The starting design is an antibody Fv set against a patch of helices and loops on non-specific lipid-transfer protein 2 from Arabidopsis thaliana.

Target: LMSCGTVNGNLAGCIAYLTRGAPLTQGCCNGVTNLKNMASTTPDRQQACRCLQSAAKAVGPGLNTARAAGLPSACKVNIPYKISASTNCNTVR

Starting design: VH: QITLKESGPTLVKPTQTLTLTCTFSGFSLSTSGVIVSWIRQPPGKALEWLASILFFDFKINNPSLKSRLTVTKDTSKNQVVLTMTNMDPVDTATYYCARMVLGYGGYYGMDVWGQGTLVTVSS VL: DIQMTQSPSSLSTSVGDRVTITCRASQGIGKDLAWYQQKPGKAPKLLIYAASNLQSGVASRFSGSGSGTDFTFTISSLQPEDVATYFCQQDFDFKGTFGQGTKLEIK

Backbone model:
Amino acid sequence: LMSCGTVNGNLAGCIAYLTRGAPLTQGCCNGVTNLKNMASTTPDRQQACRCLQSAAKAVGPGLNTARAAGLPSACKVNIPYKISASTNCNTVR
Amino acid sequence: QITLKESGPTLVKPTQTLTLTCTFSGFSLSTSGVIVSWIRQPPGKALEWLASILFFDFKINNPSLKSRLTVTKDTSKNQVVLTMTNMDPVDTATYYCARMVLGYGGYYGMDVWGQGTLVTVSS
Amino acid sequence: DIQMTQSPSSLSTSVGDRVTITCRASQGIGKDLAWYQQKPGKAPKLLIYAASNLQSGVASRFSGSGSGTDFTFTISSLQPEDVATYFCQQDFDFKGTFGQGTKLEIK
């Protein structure tokens, strides 16, 4: 099962984009792609969902929620569900 | 009232390892969006950022100091620890810890600083 | 790595004068810049964050402006208690680089 350490490590390059006015970088998008590819089973995707919720909570009110929601799209990575603090991760397929 | 306090030795010999502890009062290191940084200032000279530890223990070190620096966080003790190896007289400085809180739309700055501790490196 | 060039290195002027200090980043940093005041023997004090926002409890004579690479810090009317060294700091890449500082003195 995917660890939250792995999830967080792959998204470290996105922190400036998600919390400040910084532009989206290829390093960030490489991390998003890696996470998509690593979350290959339903349990892995549910775990990634839980890790992302924990990360959003840890970032707190400085998180740009629009950029977070649009990040897969901006990186051209197909993620068929939304991740937010209110998402029931058990419903992620 | 939020306070940070640096503690550790004030005199080290060349080649020794420096260990400094930053202890936080008035807020928890588990607080959302908190980042802790170490900064030093040689007497009469400019501030130099050394390292930061973000949430999730993600760490960023000043590249000019490379592997000399280790930063760790112990949330249960409300402490951040800096270890700096192979000290040299040029490393004589006041060492500060500071916190910042993530904000959207730009850098929110380091709003709380410790009082600093002077570390002298001499034989 | 991002370099911050601050100017002037020192400035001597009179009470009541307008003071301007500049910082230039070696690459675009958006608004990820802060200004600090430091008096001898004391820790730096945050004055301006996100390039232009006044920190709570800081006098309104202090202001900042700029984005990208060129940033300006202004004291609209210098007061005796403003004698200090002033630093800019970028944190665009979380590698909190400081400018070299500006010593401000009163004639």
């Amino acid at each position: 099962l995917m660890s939250c350490g792995t999830v967080n490590g792959n998204l470290a390059g996105c922190i400036a984009y998600l919390t400040r006015g910084a532009p989206l970088t290829q390093g960030c998008c490489n991390g998003v792609t890696n996470l998509k590819n690593m979350a290959s089973t339903t349990p892995d995707r549910q775990q990634a969902c839980r890790c992302l919720q924990s990360a959003a909570k840890a970032v707190g009110p400085g998180l740009n929620t629009a950029r977070a929601a649009g990040l897969p799209s901006a990186c051209k990575v197909n993620i068929p569900y939304k991740i937010s603090a209110s998402t029931n991760c058990n419903t992620v397929r | 009232q939020i306070t940070l306090k640096e503690s550790g030795p004030t005199l080290v010999k060349p080649t020794q390892t420096l260990t400094l502890t930053c202890t936080f009062s008035g807020f928890s290191l588990s607080t959302s969006g908190v980042i802790v940084s170490w900064i030093r200032q040689p007497p009469g000279k400019a501030l130099e950022w050394l390292a930061s530890i973000l949430f999730f223990d993600f760490k960023i070190n000043n590249p000019s100091l490379k592997s000399r620096l280790t930063v760790t966080k112990d949330t249960s003790k409300n402490q951040v620890v800096l270890t700096m190896t192979n000290m040299d007289p040029v490393d004589t400085a006041t060492y500060y810890c500071a916190r910042m809180v993530l904000g959207y739309g730009g850098y929110y700055g380091m709003d709380v600083w410790g009082q600093g501790t002077l570390v002298t490196v001499s034989s | 790595d991002i370099q911050m060039t601050q100017s002037p290195s020192s400035l001597s002027t009179s009470v009541g004068d307008r003071v301007t200090i500049t910082c230039r980043a070696s690459q675009g940093i958006g608004k990820d810049l802060a200004w600090y005041q430091q008096k001898p023997g004391k820790a730096p004090k945050l004055l301006i964050y996100a390039a232009s926002n006044l920190q709570s409890g800081v006098a309104s004579r202090f202001s900042g402006s700029g984005s990208g690479t060129d940033f300006t810090f202004t004291i609209s009317s210098l007061q005796p208690e403003d004698v200090a060294t002033y630093f800019c700091q970028q944190d665009f890449d979380f590698k909190g680089t400081f400018g070299q500082g500006t010593k401000l003195e009163i004639k």

Numbering is sequential along each chain. H: and L: mark the binder's heavy and light chains, and target residues have no prefix. All structures and binding outcomes here are predictions, with no affinity measurements behind them.

CDR-H2 lays hydrophobic side chains across N8, A12, I15, A55, A58 and V59, while CDR-H1 hydrogen-bonds to the backbone of K57 and A58. CDR-H3 reaches T19 and G62 and joins the light chain around R20. Each step alters the template, the best design so far.

## Step 1

H:S32 hydrogen-bonds to the K57 backbone, and H:Y104 rests against G62. What follows from H:S32D + H:Y104G?

The pair is predicted to impair binding, so the template stands. No reliable structure emerges to explain why, though losing the serine's hydrogen bond is one possibility.

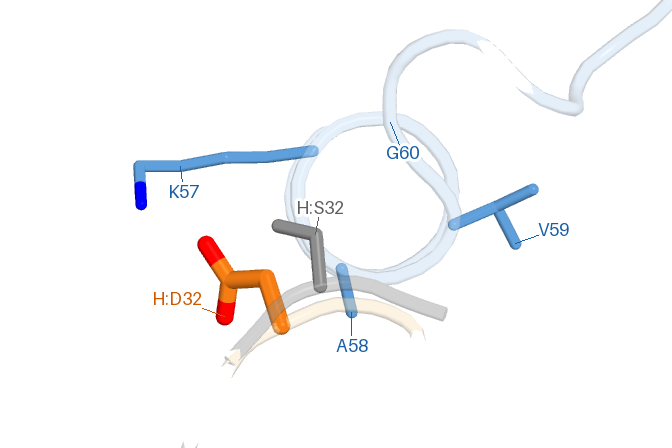
H:S32D beside K57, A58, V59 and G60, with the old side chain gray, the new one orange and target residues blue. Only one of the repeated predictions is pictured each time, with dashes for its possible hydrogen bonds; the discussion ignores those that don't recur across predictions.

## Step 2

H:F56 covers N8, A55 and A58, H:G103 grazes T19 and G62, and H:Y104 meets G62. How does H:F56Y + H:G103N + H:Y104Q fare?

These changes are predicted to be tolerated, without gain, and are not kept. The binder's placement is too uncertain to assign new contacts.

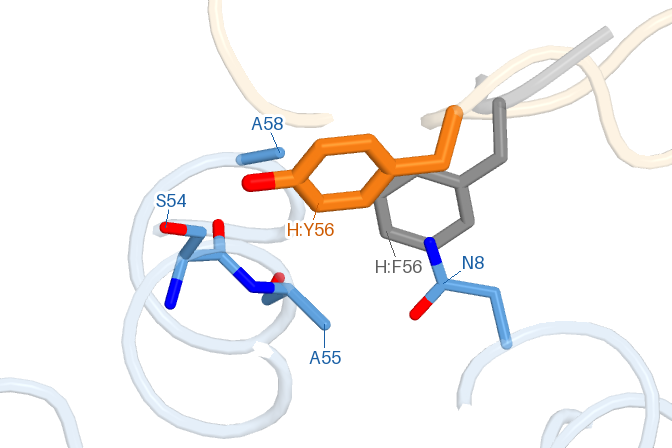
H:F56Y near N8, S54, A55 and A58.

## Step 3

H:F56L + H:Y107S removes two rings, the first against N8, A55 and A58, the second against R20. Does it matter?

Predicted affinity stays about level, and the template is retained. Leucine reaches the same three residues, serine only brushes R20, and L:F92 leaves P23. Neither ring seems essential.

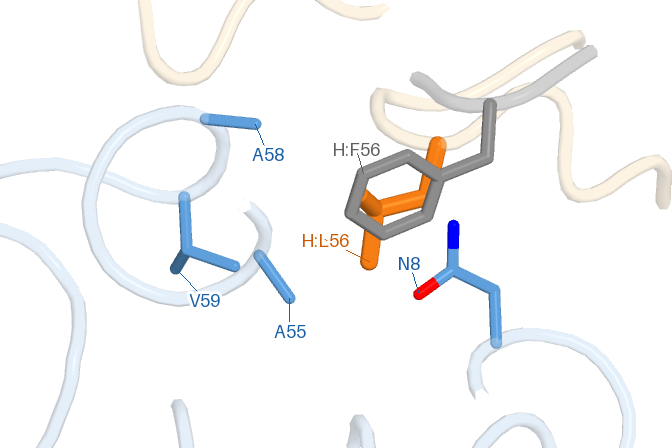
H:F56L among N8, A55, A58 and V59.

## Step 4

H:F58 lies against A12, while L:G30 has no lasting target contact. What does H:F58M + L:G30R do?

It is predicted to improve binding and becomes the template. Methionine settles against N8, and arginine lightly touches R20 and G21. A flexible chain may suit the helix surface better than a ring, but either change could be responsible.

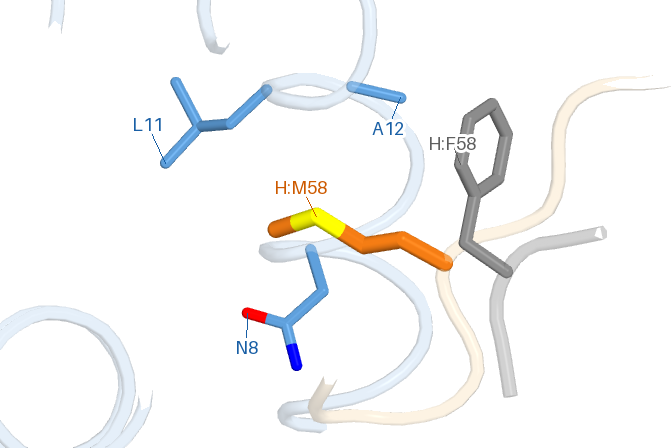
H:F58M with N8, L11 and A12.

## Step 5

Now H:F56 contacts N8, S54, A55 and A58, H:M58 contacts N8, and H:Y104 contacts G62 and N64. What comes of H:F56L + H:M58I + H:Y104R?

Predicted affinity increases, and all three changes carry forward. Leucine keeps N8, A55 and A58, isoleucine fits against nonpolar A12 and I15, and arginine hydrogen-bonds to the P61 backbone while touching G62. Since H:F56L was part of a neutral pair earlier, the other two changes may matter more, though none is tested alone.

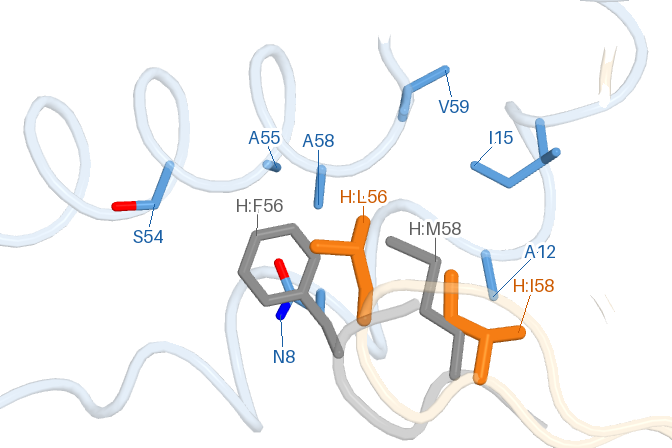
H:F56L + H:M58I facing N8, A12, I15, A55 and A58.

## Step 6

H:L56 sits on N8, A55 and A58, and H:Y107 leans on R20. How does the interface respond to H:L56Q + H:Y107Q?

This design is less likely to bind, by the model, and is dropped. H:Q56 hydrogen-bonds with N8 and S54, and H:Q107 with R20. However, R20 loses its salt bridge to L:D91 and a backbone hydrogen bond to L:R30. The new bonds may not repay these losses and the cost of stripping water from glutamine.

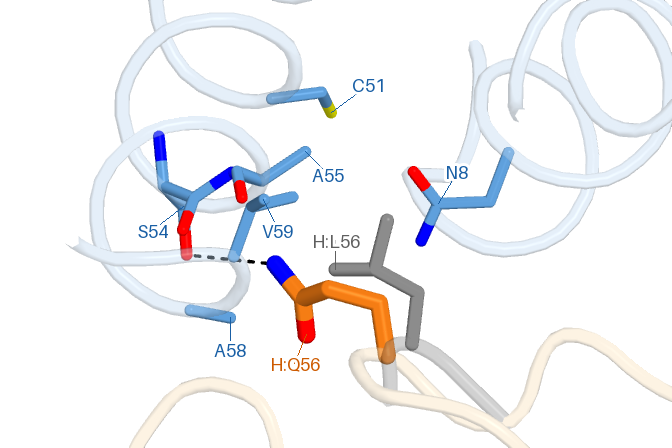
H:L56Q beside N8, S54, A55 and A58.

## Step 7

H:F55 touches I15, A58 and V59, while L:D91 holds R20 by a salt bridge and a backbone hydrogen bond. What is the effect of H:F55M + L:D91Q?

The pair is expected to enhance affinity and enters the template. Methionine keeps A58 and V59, H:L54 takes up I15, and H:S32 regains its bond to K57. L:Q91 retains only the backbone bond, so that salt bridge appears dispensable here. Methionine may let its neighbours settle, although its contribution is not isolated.

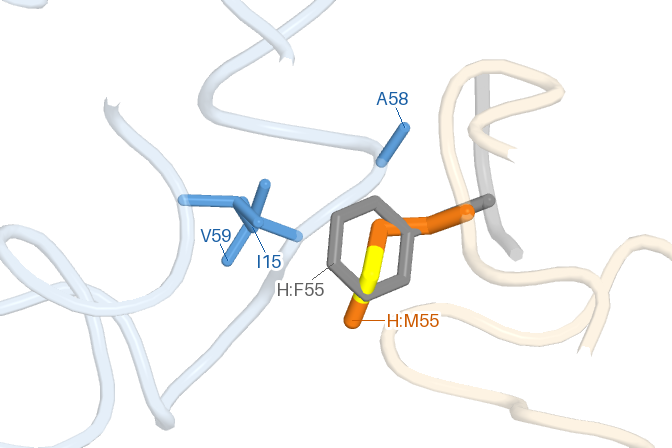
H:F55M next to I15, A58 and V59.

## Step 8

With H:I58 against A12 and I15, and H:L102 against T19, what happens with H:I58L + H:L102F?

Predicted affinity decreases sharply, and the template stays. H:L58 keeps the same partners, and the new ring extends from T19 to P61 and G62. Meanwhile H:L54 loses I15, H:M55 loses A58, and L:Q91 loses its bond to R20. The altered shapes may shift the binder off its seat.

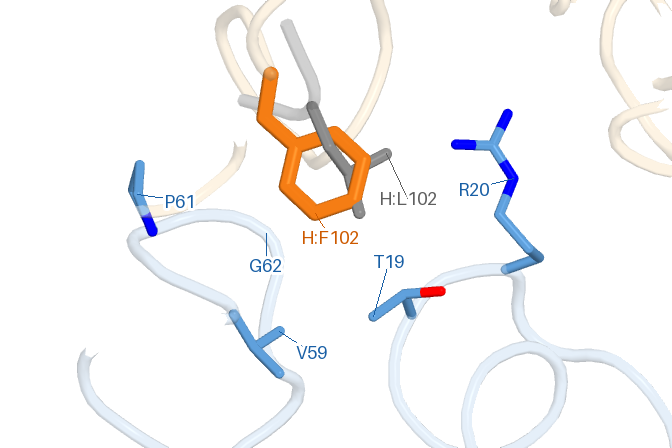
H:L102F amid T19, R20, P61 and G62.

## Step 9

H:S32W + H:L102T replaces the serine bonded to the K57 backbone and the leucine beside T19. What should be expected?

The combination is predicted to be severely damaging and is discarded. Tryptophan may crowd the target backbone, but there is no dependable structure to confirm this.

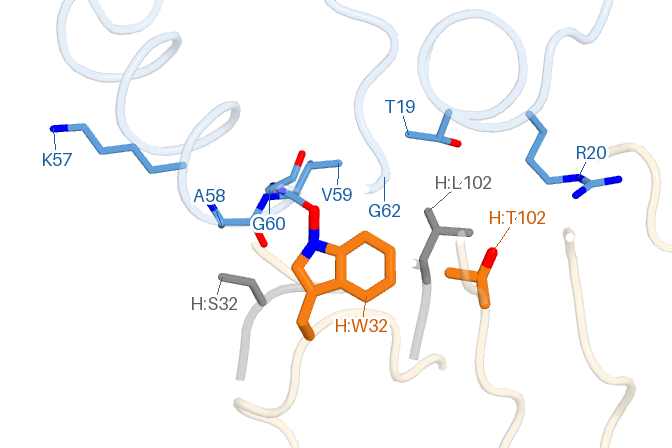
H:S32W + H:L102T with T19, R20, K57 and A58.

## Step 10

H:L102 still meets T19, while H:Y107 now only skims R20. Where does H:L102Q + H:Y107E lead?

Predicted binding is essentially unchanged, and neither change is kept. Glutamine hydrogen-bonds to R20, but glutamate finds no steady partner despite being opposite in charge to R20. The new bond may offset losses elsewhere, including the one between H:S32 and K57.

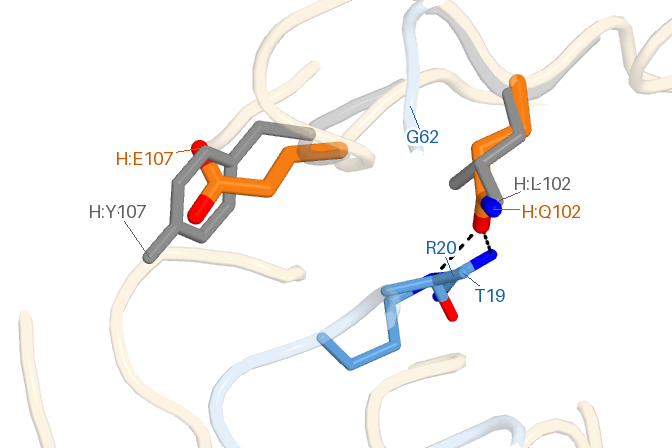
H:L102Q + H:Y107E near T19, R20 and G62.

## Step 11

H:M55 touches A58 and V59, and H:L56 touches N8, A55 and V59. What if H:M55F + H:L56F restores the original rings?

The reversal is expected to reduce affinity, so the template holds. Both rings keep those contacts and add I15, but H:L54 loses I15, L:F92 loses A22 and L:F94 loses A16. Adjacent rings perhaps take up room at their neighbours' expense.

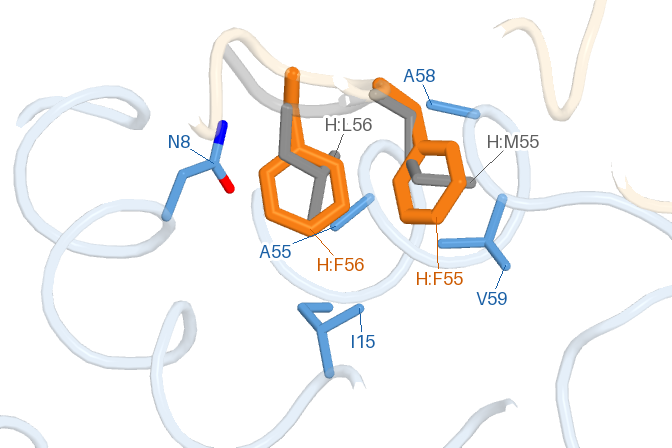
H:M55F + H:L56F against N8, I15, A55, A58 and V59.

## Step 12

H:S32 bonds to the K57 backbone, and the backbone of H:G106 bonds to R20. How does H:S32Y + H:G106W compare?

By the model, it is far less likely to bind, and it is set aside. Tyrosine lies along K57, G60 and P61 without the hydrogen bond, and tryptophan makes no stable contact. H:G33 also loses its backbone bond with V59. Small residues probably allow the close approach these bonds need.

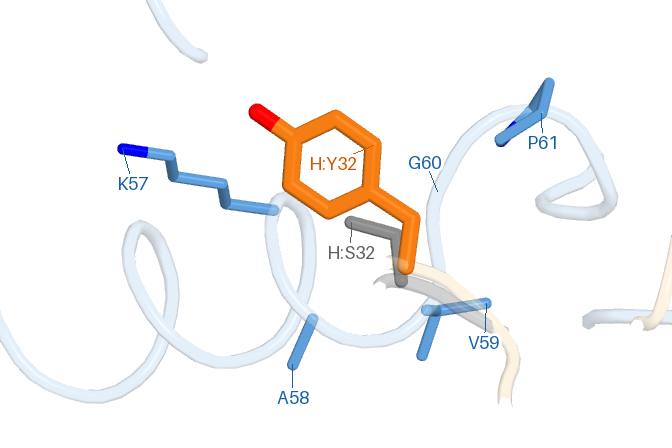
H:S32Y alongside K57, G60 and P61.

## Step 13

H:L56 meets N8, A55 and V59, and L:F92 meets A22. What results from H:L56T + L:F92Y?

These changes are predicted to impair binding and are left behind. Threonine keeps A55 and bonds to N8 through its backbone, but gives up V59. Tyrosine keeps A22 and adds contact and a backbone bond with R20, while H:S32 and L:Q91 lose their hydrogen bonds. Reduced hydrophobic cover from H:56 may contribute.

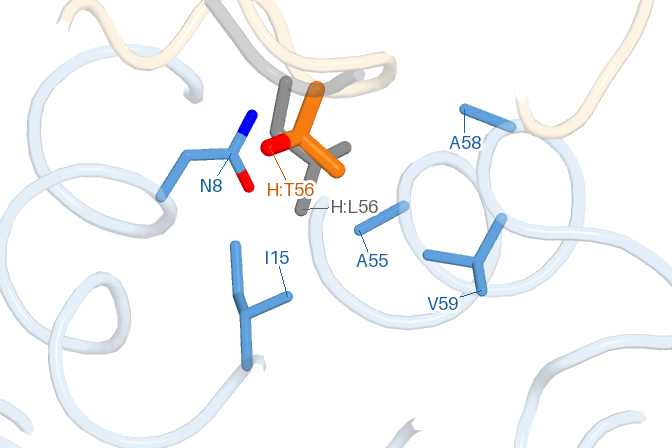
H:L56T near N8, A55 and V59.

## Step 14

H:G105 grazes T19, L:D32 forms a salt bridge with R20, and L:F94 covers I15, A16 and R20. What does H:G105P + L:D32W + L:F94N bring?

The set is predicted to be tolerated, but does not replace the template. Proline has no steady contact, tryptophan lies against R20 and bonds to its backbone, and asparagine also bonds to R20. Together with a new bond from H:Y108 to the T19 backbone, these may balance the lost salt bridge, packing and hydrogen bonds elsewhere.

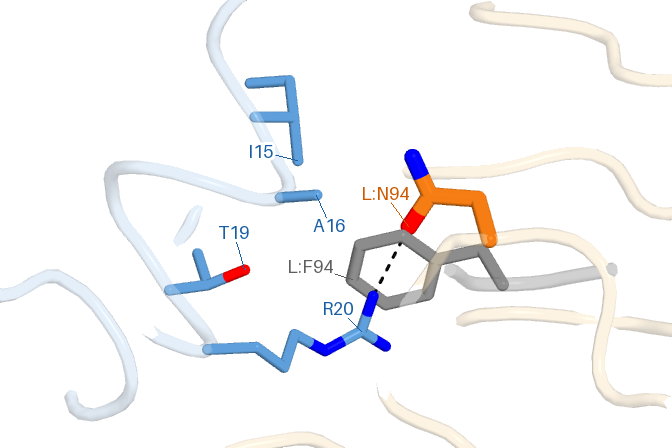
L:F94N beside I15, A16, T19 and R20.

## Step 15

H:M55 rests on A58 and V59, and H:G103 just reaches P61 and G62. How does H:M55L + H:G103L turn out?

Predicted affinity decreases steeply, and the template remains. The modelled complex is too uncertain to give a cause, though branching at H:55 or bulk in place of glycine could disturb the fit.

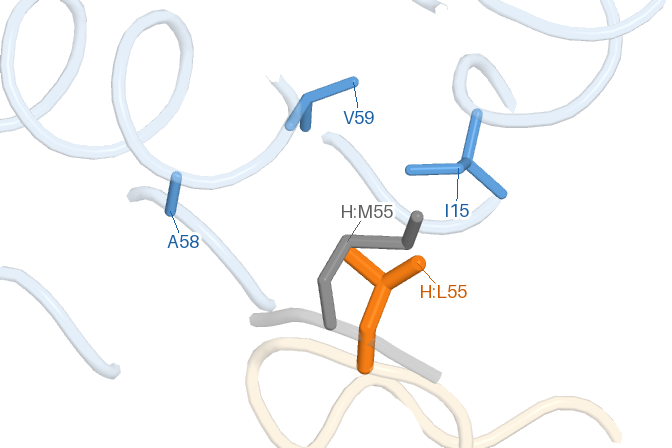
H:M55L with I15, A58 and V59.

## What the target wants

The best design comes from step 7 and carries H:F55M + H:F56L + H:F58I + H:Y104R + L:G30R + L:D91Q. By the model it is far more likely to bind than the start, with moderate confidence in its interface.

Final design: VH: QITLKESGPTLVKPTQTLTLTCTFSGFSLSTSGVIVSWIRQPPGKALEWLASILMLDIKINNPSLKSRLTVTKDTSKNQVVLTMTNMDPVDTATYYCARMVLGRGGYYGMDVWGQGTLVTVSS VL: DIQMTQSPSSLSTSVGDRVTITCRASQGIRKDLAWYQQKPGKAPKLLIYAASNLQSGVASRFSGSGSGTDFTFTISSLQPEDVATYFCQQQFDFKGTFGQGTKLEIK

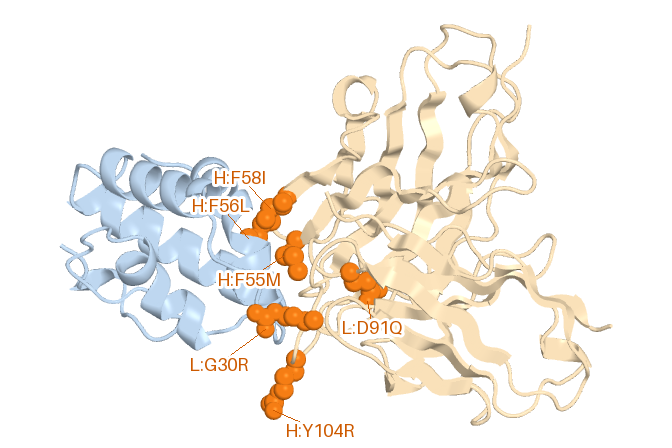
The final complex, with the target pale blue, the binder pale orange and side chains that differ from the start as orange spheres.

The predictions favor nonaromatic hydrophobic side chains across the helices: H:L54 on I15, H:M55 on A58 and V59, H:L56 on N8, A55 and V59, and H:I58 on A12 and I15. They also favor small residues at H:S32 and H:G33, bonding to the backbone from K57 to V59.

R20 is the polar anchor, held by L:D32 and the backbones of H:G106 and L:Q91. Around it, H:L102 covers T19, L:F92 covers A22, and L:F94 spans I15, A16 and R20, although polar replacements at H:102 and L:94 that bond to R20 appear tolerated. H:R104 and L:R30 arrive in favorable combinations but are not among the final design's main contacts.

Because changes come in groups, the warnings are tentative. The predictions argue against replacing H:S32, paired rings at H:55 and H:56, glutamine or threonine at H:56, and added hydrophobic bulk at H:102, H:103 or H:106.